Biochemist: The target is a DinB family protein from an Anaerolineae bacterium. Which part of its surface does the binder cover?

Target sequence: MNTLPPYQYGSARTMVDLHGKYLQECLAVWKEAKDAKIALPETDHPGYQSMERLLGHIFNAARIYMVWMAQKLDLPDPKIDPIPPFEEIEEKADSYLAHLIEQWQTPLANIKPEQFGDQEYRSNWDVLYSIESMLEHAVMHPILHRVQLEELMEEQGKLEG

Starting binder sequence: MSELFELLEKNASEFFRFAIEELGLDADEVIELFIKFLREGSGKPQTSEEMLKEMKEFYEKQQ

Predicted structure:
């Protein structure tokens, strides 16, 4: 049972719950796309070089978003394991996802509401994030890739309609 | 489509924030709009500013 603990900031609790939900849905669609043998876009971006690398990108992003928030908030390390090696990632996907969801449950629980929006931090690519906007970004990221995979399956005649 | 996905890979938080603050949406409504925009948006925005303009216009057509 994945019930969230009490949070000082209820909106953050909601977003953490949504993150886990949409990450689970993204993995489910990724598995469908893998089984359907879809062709990924031909780009130089490393995350599109194989379905395994795409899943690695999705999982690693989820890890890095929480690590980043914890660091900016001066919290203990959230103890999220590195992603599995690409040759193992499909086999270990369910267990790694469960680990991500578990480790995401508590780090933000005692953070006061004002700490989510009172400061912005510059990333290496000039996007400014508050803690709240990084959390929002983290929720949207698996949704982005889920839709991407669904659209690819539909375009290639492989999505069950 | 890949151009929009690449832009949003870095900038989804601006989409979310604009939808909350300027359009008055709650989180579930933002997510629904995001999914529809990804599927049905026809533009090829090159910047966050262009993307937000297109998202606002898309939302307004839905009203």
């Amino acid at each position: 049972m994945n019930t969230l603990p009490p949070y000082q900031y209820g909106s953050a609790r909601t977003m953490v719950d949504l993150h886990g939900k949409y990450l689970q849905e993204c993995l489910a669609v990724w598995k469908e796309a893998k089984d359907a043998k879809i062709a990924l876009p031909e780009t130089d971006h490393p995350g599109y070089q194989s379905m395994e690398r795409l899943l690695g990108h999705i999982f690693n992003a989820a890890r890095i978003y929480m690590v980043w928030m914890a660091q900016k908030l001066d919290l203990p390390d959230p103890k999220i394991d590195p992603i599995p090696p690409f040759e193992e990632i499909e086999e270990k996907a369910d267990s790694y996802l469960a680990h991500l969801i578990e480790q995401w449950q508590t780090p933000l629980a005692n953070i006061k509401p004002e700490q989510f929006g009172d400061q912005e931090y510059r990333s290496n690519w000039d996007v400014l994030y508050s803690i709240e906007s990084m959390l929002e970004h983290a929720v949207m990221h698996p949704i982005l890739h889920r839709v991407q995979l669904e659209e690819l399956m539909e375009e290639q005649g492989k999505l069950e309609g | 489509m890949s151009e929009l996905f690449e832009l949003l890979e870095k900038n989804a938080s601006e989409f979310f924030r604009f939808a909350i603050e300027e359009l008055g949406l709650d989180a579930d409504e933002v997510i629904e709009l995001f999914i529809k925009f990804l599927r049905e948006g026809s533009g090829k925005p090159q910047t966050s500013e262009e993307m937000l303009k297109e998202m606002k216009e898309f939302y307004e057509k839905q009203q």

Structural biologist: Mostly one helical face. The target's Met140, Ile143, Leu144 and Val147 form a hydrophobic strip, with histidines alongside and glutamates toward both ends. The 63-residue minibinder lays its first and second helices across it. All structures here are computed, and every verdict on binding is a prediction from a modeled interface, with nothing measured.

Biochemist: Each round alters the current lead, initially the starting binder. What does Leu8Val do?

Structural biologist: Predicted binding is sharply reduced. Either side chain, on the first helix, touches the target's Leu144, but backbone hydrogen bonds disappear between binder Glu9 and target His137, and between binder Lys10 and target Tyr129. The shorter, beta-branched valine may change how the helix sits.

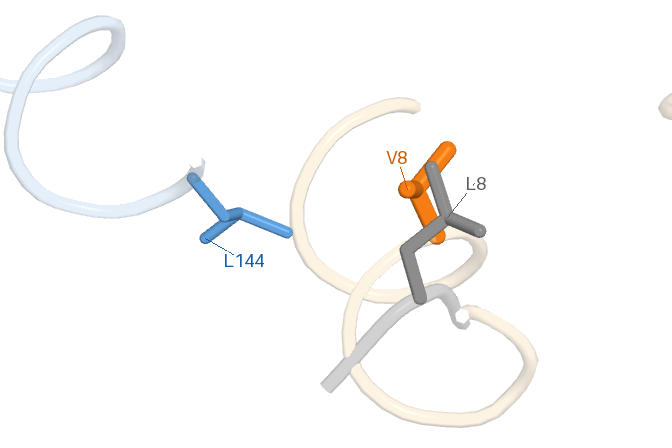
Leu8Val beside target Leu144, with the old side chain gray, the new one orange and target residues blue. In every panel, a dashed line is a polar contact in that particular model; the description keeps to bonds found in a majority of the models.

Biochemist: What about Ile31Met, on the second helix?

Structural biologist: It ranks far lower. Isoleucine rests against the target's Tyr22 and Ile143; methionine keeps both and also reaches Val139 and Met140. The added contacts don't explain the drop, though a long, flexible chain may fit less well than a compact one.

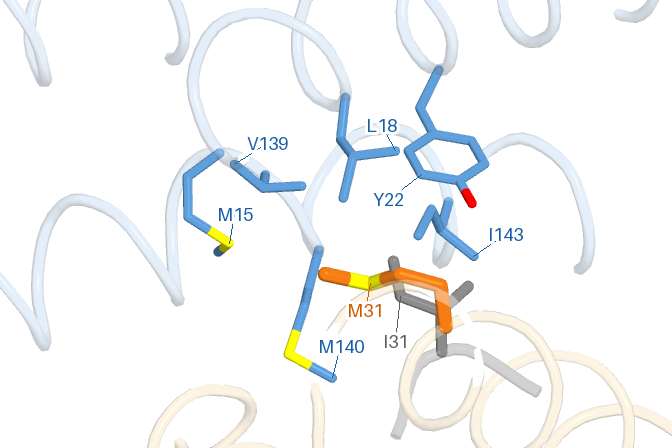
Ile31Met among target Tyr22, Val139, Met140 and Ile143.

Biochemist: And Phe34Leu, a turn along that helix?

Structural biologist: The predicted effect is strongly negative. Phenylalanine spans the target's Met140, Ile143 and Leu144, whereas leucine misses Leu144. Binder Lys10 also loses its backbone hydrogen bond with target Tyr129, and binder Ser13 its packing against target His137. The broad ring probably helps seat the whole binder.

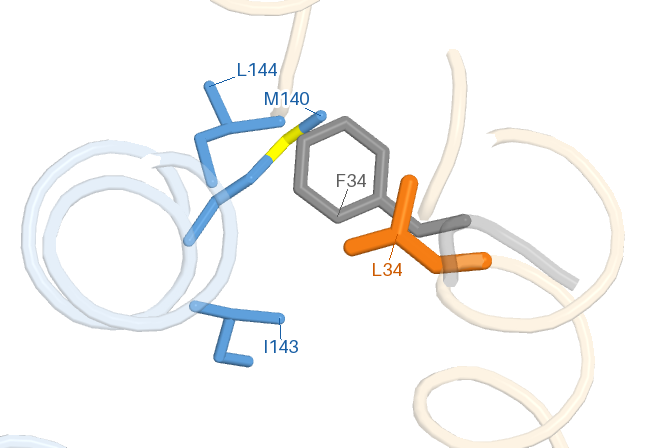
Phe34Leu with target Met140, Ile143 and Leu144.

Biochemist: How does Ala12Gly fare?

Structural biologist: It ranks lower. Alanine's methyl group, on the first helix, sits against the target's Met140, while glycine only grazes Met140 and His137. Removing the methyl likely costs a snug hydrophobic contact and some helix stability.

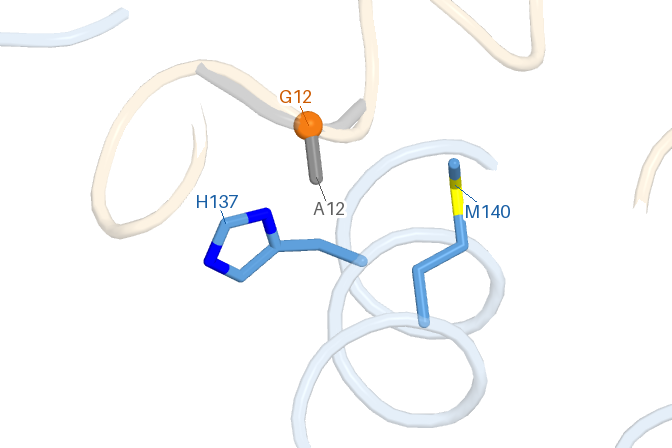
Ala12Gly near target His137 and Met140.

Biochemist: What happens with Phe15Val?

Structural biologist: Predicted binding is greatly reduced. Both residues merely brush the target's Met140, and binder Met1 even gains contact with target Pro41, so the contacts offer no explanation. Perhaps this first-helix ring supports the binder's own fold. The starting binder remains the current lead.

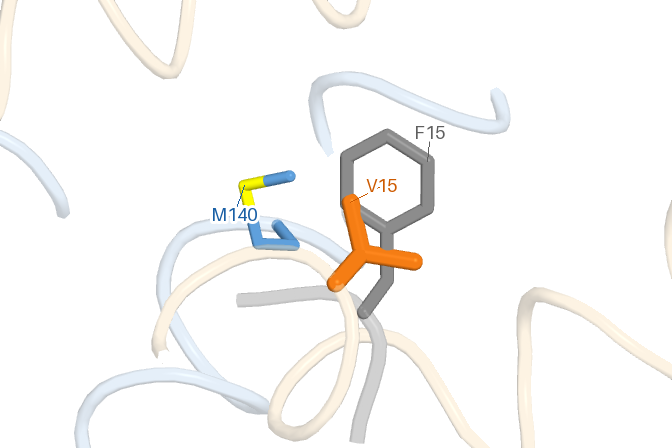
Phe15Val beside target Met140.

Biochemist: What comes of Asn11His?

Structural biologist: It ranks higher and becomes the current lead. Asparagine, on the first helix, has just a faint contact with the target's His137. Histidine keeps that and also skims Val127 on a target strand, while binder Arg17 gains packing against target Ser133. The ring may cover this edge better, although such light contacts make that tentative.

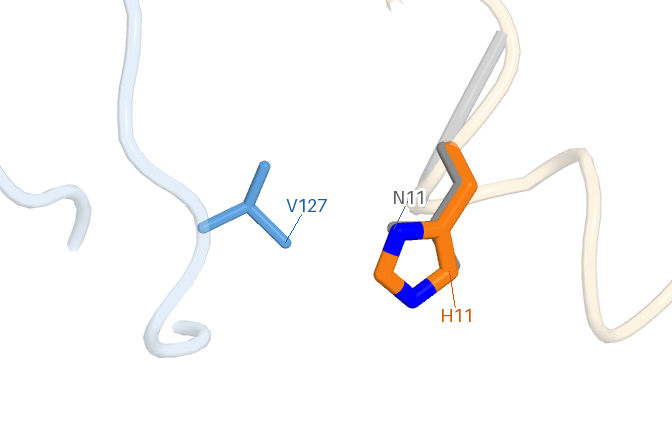
Asn11His beside target Val127.

Biochemist: With His11 in place, what does Glu14Leu do?

Structural biologist: Its predicted effect is negative. Glutamate lightly touches the target's Val127, and leucine makes no consistent contact. Binder His11 settles against Val127, and binder Arg17 trades packing against target Ser133 for a salt bridge with target Glu132. That leaves the cause unclear; this first-helix position may be too exposed for a greasy side chain.

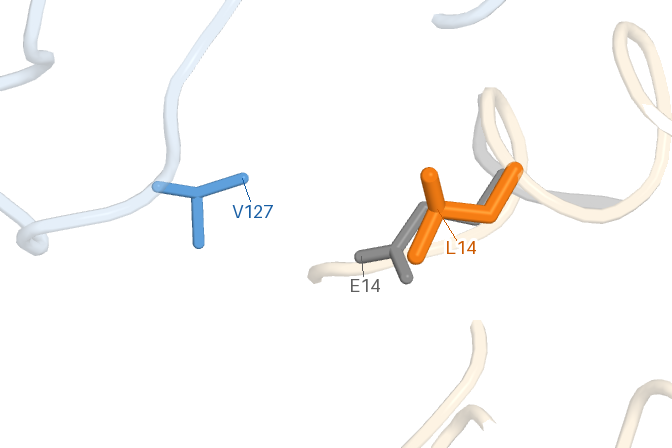
Glu14Leu near target Val127.

Biochemist: And Ser13Gly, next door?

Structural biologist: Predicted binding is improved, so Gly13 joins His11 in the current lead. Serine lies against the target's Tyr129, Ser133 and His137; glycine retains only the backbone hydrogen bond with His137. But binder Ala12 gains a backbone hydrogen bond with His137 too, His11 presses against target Val127, and Arg17 shifts its packing from target Ser133 to Glu132. Removing the side chain plausibly lets the helix nestle closer.

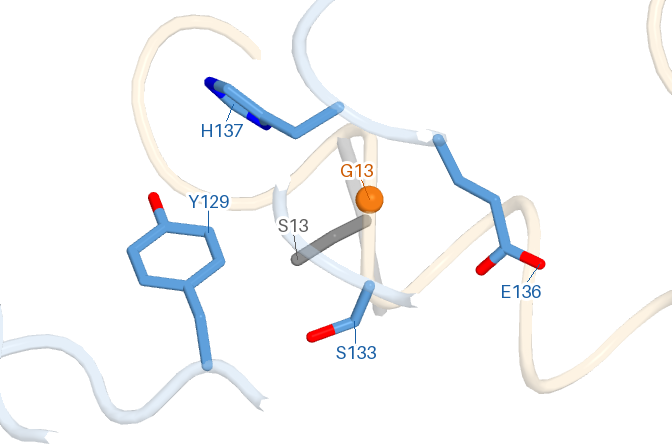
Ser13Gly with target Tyr129, Ser133, Glu136 and His137.

Biochemist: How does Arg39Lys compare?

Structural biologist: It ranks about level, so arginine stays. From the second helix, arginine forms salt bridges with the target's Glu150 and Glu151. Lysine keeps the Glu150 bridge and leans on Val147, which suggests that either positive side chain suits this acidic patch.

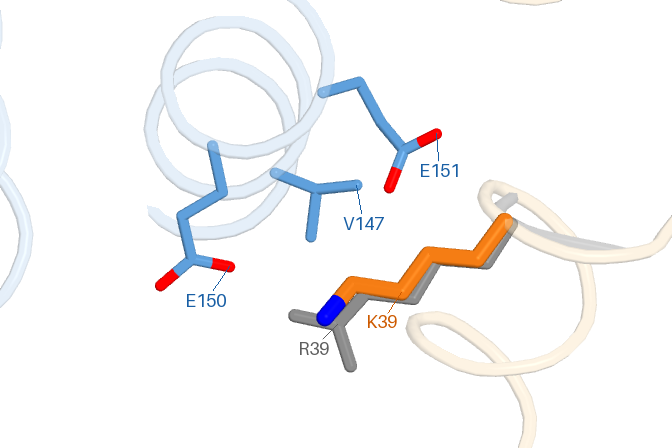
Arg39Lys with target Val147, Glu150 and Glu151.

Biochemist: What is the outcome of Ile31Thr?

Structural biologist: Predicted binding is reduced. Isoleucine's packing against the target's Tyr22 and Ile143 fades to a glancing touch with the smaller, polar threonine. Since methionine also ranks lower, the site seems to favor isoleucine's combination of size, shape and hydrophobicity.

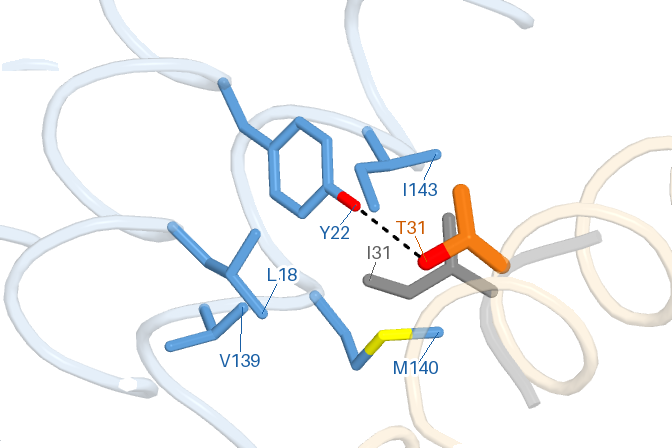
Ile31Thr among target Leu18, Tyr22, Val139, Met140 and Ile143.

Biochemist: Back on the first helix, what about Lys10Ser?

Structural biologist: Predicted binding is essentially unchanged, and lysine is kept. Serine gives up lysine's contact with Trp125, in a target loop, but preserves the backbone hydrogen bond with target Tyr129. The long side chain appears dispensable.

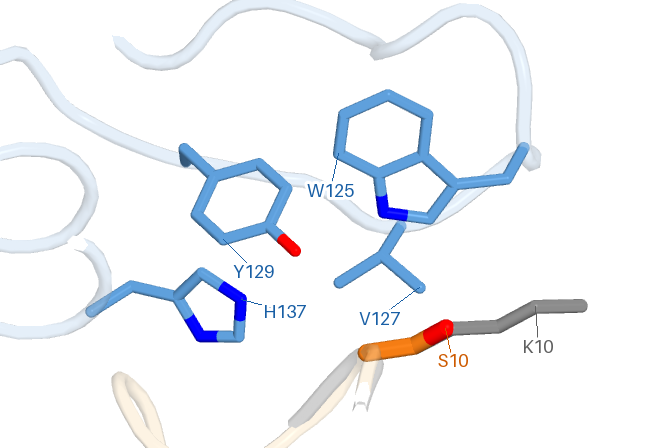
Lys10Ser near target Trp125, Val127, Tyr129 and His137.

Biochemist: Does Ser42Arg alter the ranking?

Structural biologist: Not appreciably, and the current lead stands. This position lies in a binder loop where neither residue makes lasting contact with the target, so the added charge presumably finds no partner there.

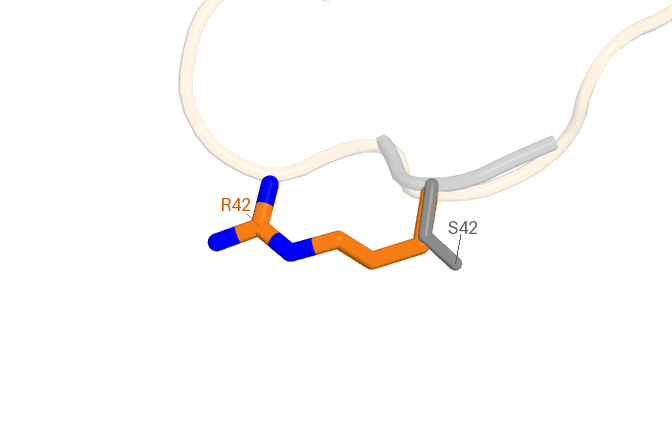
Ser42Arg, with no target residue close enough to be drawn.

Biochemist: What does Asp28Glu bring?

Structural biologist: The predicted effect is neutral, so aspartate remains. Early in the second helix, it skims the target's Leu18, and the longer glutamate skims Tyr22 as well. The charge is the same, and such fringe contacts probably contribute little.

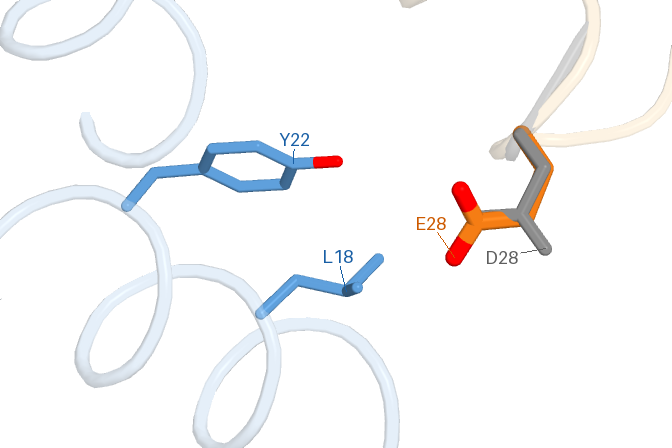
Asp28Glu near target Leu18 and Tyr22.

Biochemist: And Leu38Ile?

Structural biologist: It ranks about the same and is not carried forward. Leucine, on the second helix, meets the target's Leu144 and Val147, while isoleucine meets only Val147. An equally large hydrophobic side chain seems sufficient, perhaps because binder Phe5, Leu8 and Phe34 also cover Leu144.

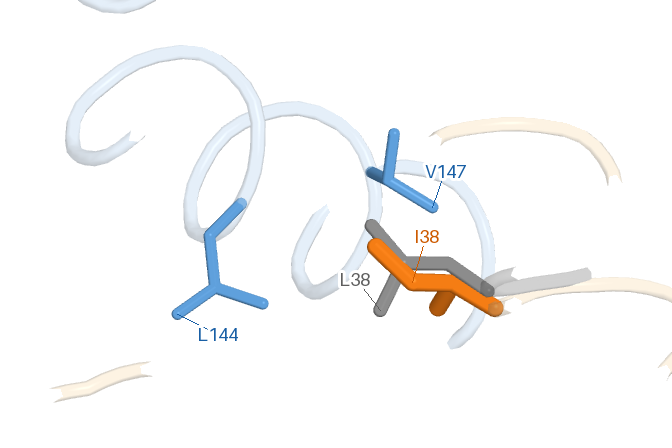
Leu38Ile with target Leu144 and Val147.

Biochemist: Where does Ile35Val rank?

Structural biologist: Roughly alongside the current lead, which keeps isoleucine. That second-helix residue lies across the target's Ile143 and Val147. Valine, one carbon smaller, lets go of Ile143 but holds Val147, and that apparently suffices.

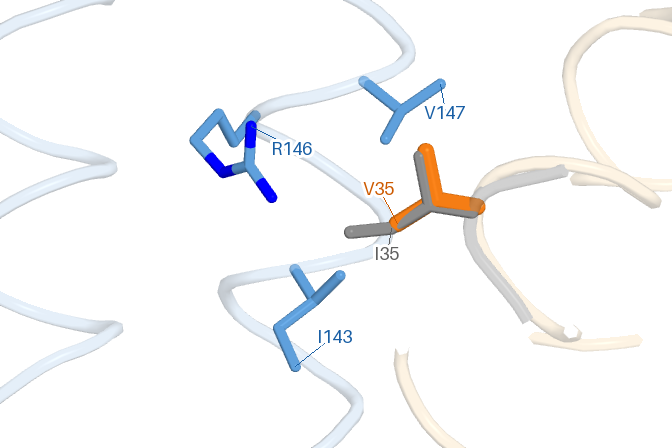
Ile35Val near target Ile143, Arg146 and Val147.

Biochemist: What about Met1Phe, at the amino terminus?

Structural biologist: Predicted binding is about unchanged, and methionine stays. It touches Pro41 and Tyr48 in the target's loops, whereas phenylalanine touches Pro41 alone. A chain end can often move, which may help it accommodate either shape.

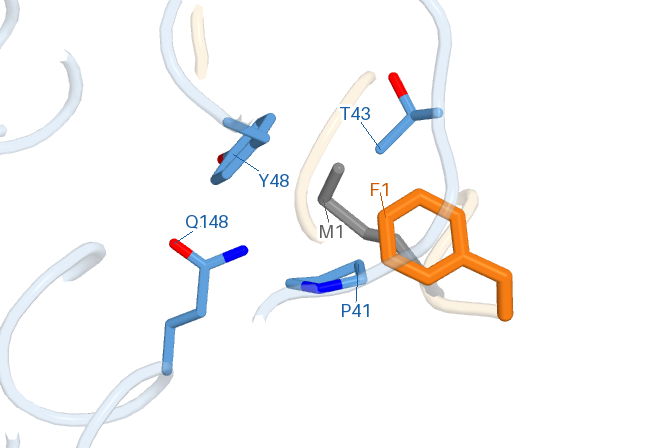
Met1Phe near target Pro41, Thr43, Tyr48 and Gln148.

Biochemist: How does Ile35Ala fare?

Structural biologist: It ranks far lower. Where isoleucine covers the target's Ile143 and Val147, alanine scarcely reaches Val147. Given that valine is tolerated, the position seems to need enough hydrophobic bulk to sit firmly against Val147.

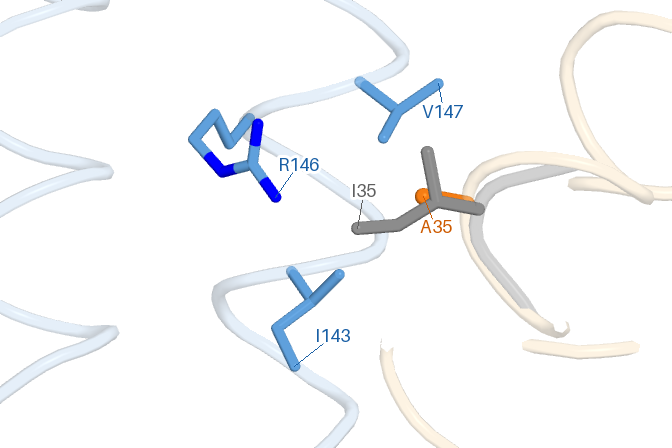
Ile35Ala near target Ile143, Arg146 and Val147.

Biochemist: So which design is best overall?

Structural biologist: The one with Asn11His + Ser13Gly. It ranks far higher than the starting binder, and its interface is predicted with confidence.

Final binder sequence: MSELFELLEKHAGEFFRFAIEELGLDADEVIELFIKFLREGSGKPQTSEEMLKEMKEFYEKQQ

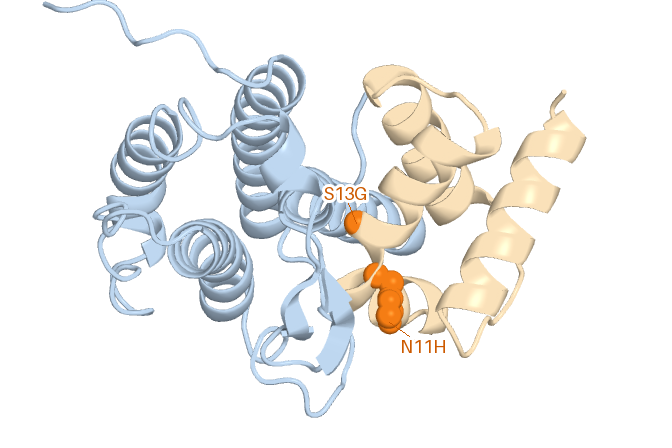
The final complex, with the target pale blue, the binder pale orange and the substituted positions as orange spheres.

Biochemist: What does this target want from a binder?

Structural biologist: The predictions favor well-fitted hydrophobic side chains over the strip from target Met140 to Val147. On the binder, that means leucine at 8, alanine at 12, isoleucine at 31, phenylalanine at 34, isoleucine or valine at 35, and leucine or isoleucine at 38. Phenylalanine is also preferred at 15, which contacts Met140 in the final model. Near the target's Val127 and His137, histidine is favored at binder position 11 and glycine at 13. Either arginine or lysine serves at 39, facing target Glu150.

Other binder residues contribute contacts but are never varied, so their importance is untested. Phe5 and Phe16 extend the hydrophobic cover, Glu9 hydrogen-bonds with target His57, His141 and His145, and Arg17 pairs with target Glu132 and Glu136.

Binder positions 1, 10, 28 and 42 tolerate the substitutions tried. The predictions argue against shrinking 8, 12, 15 or 34, cutting 35 down to alanine, putting methionine or threonine at 31, or placing leucine at 14.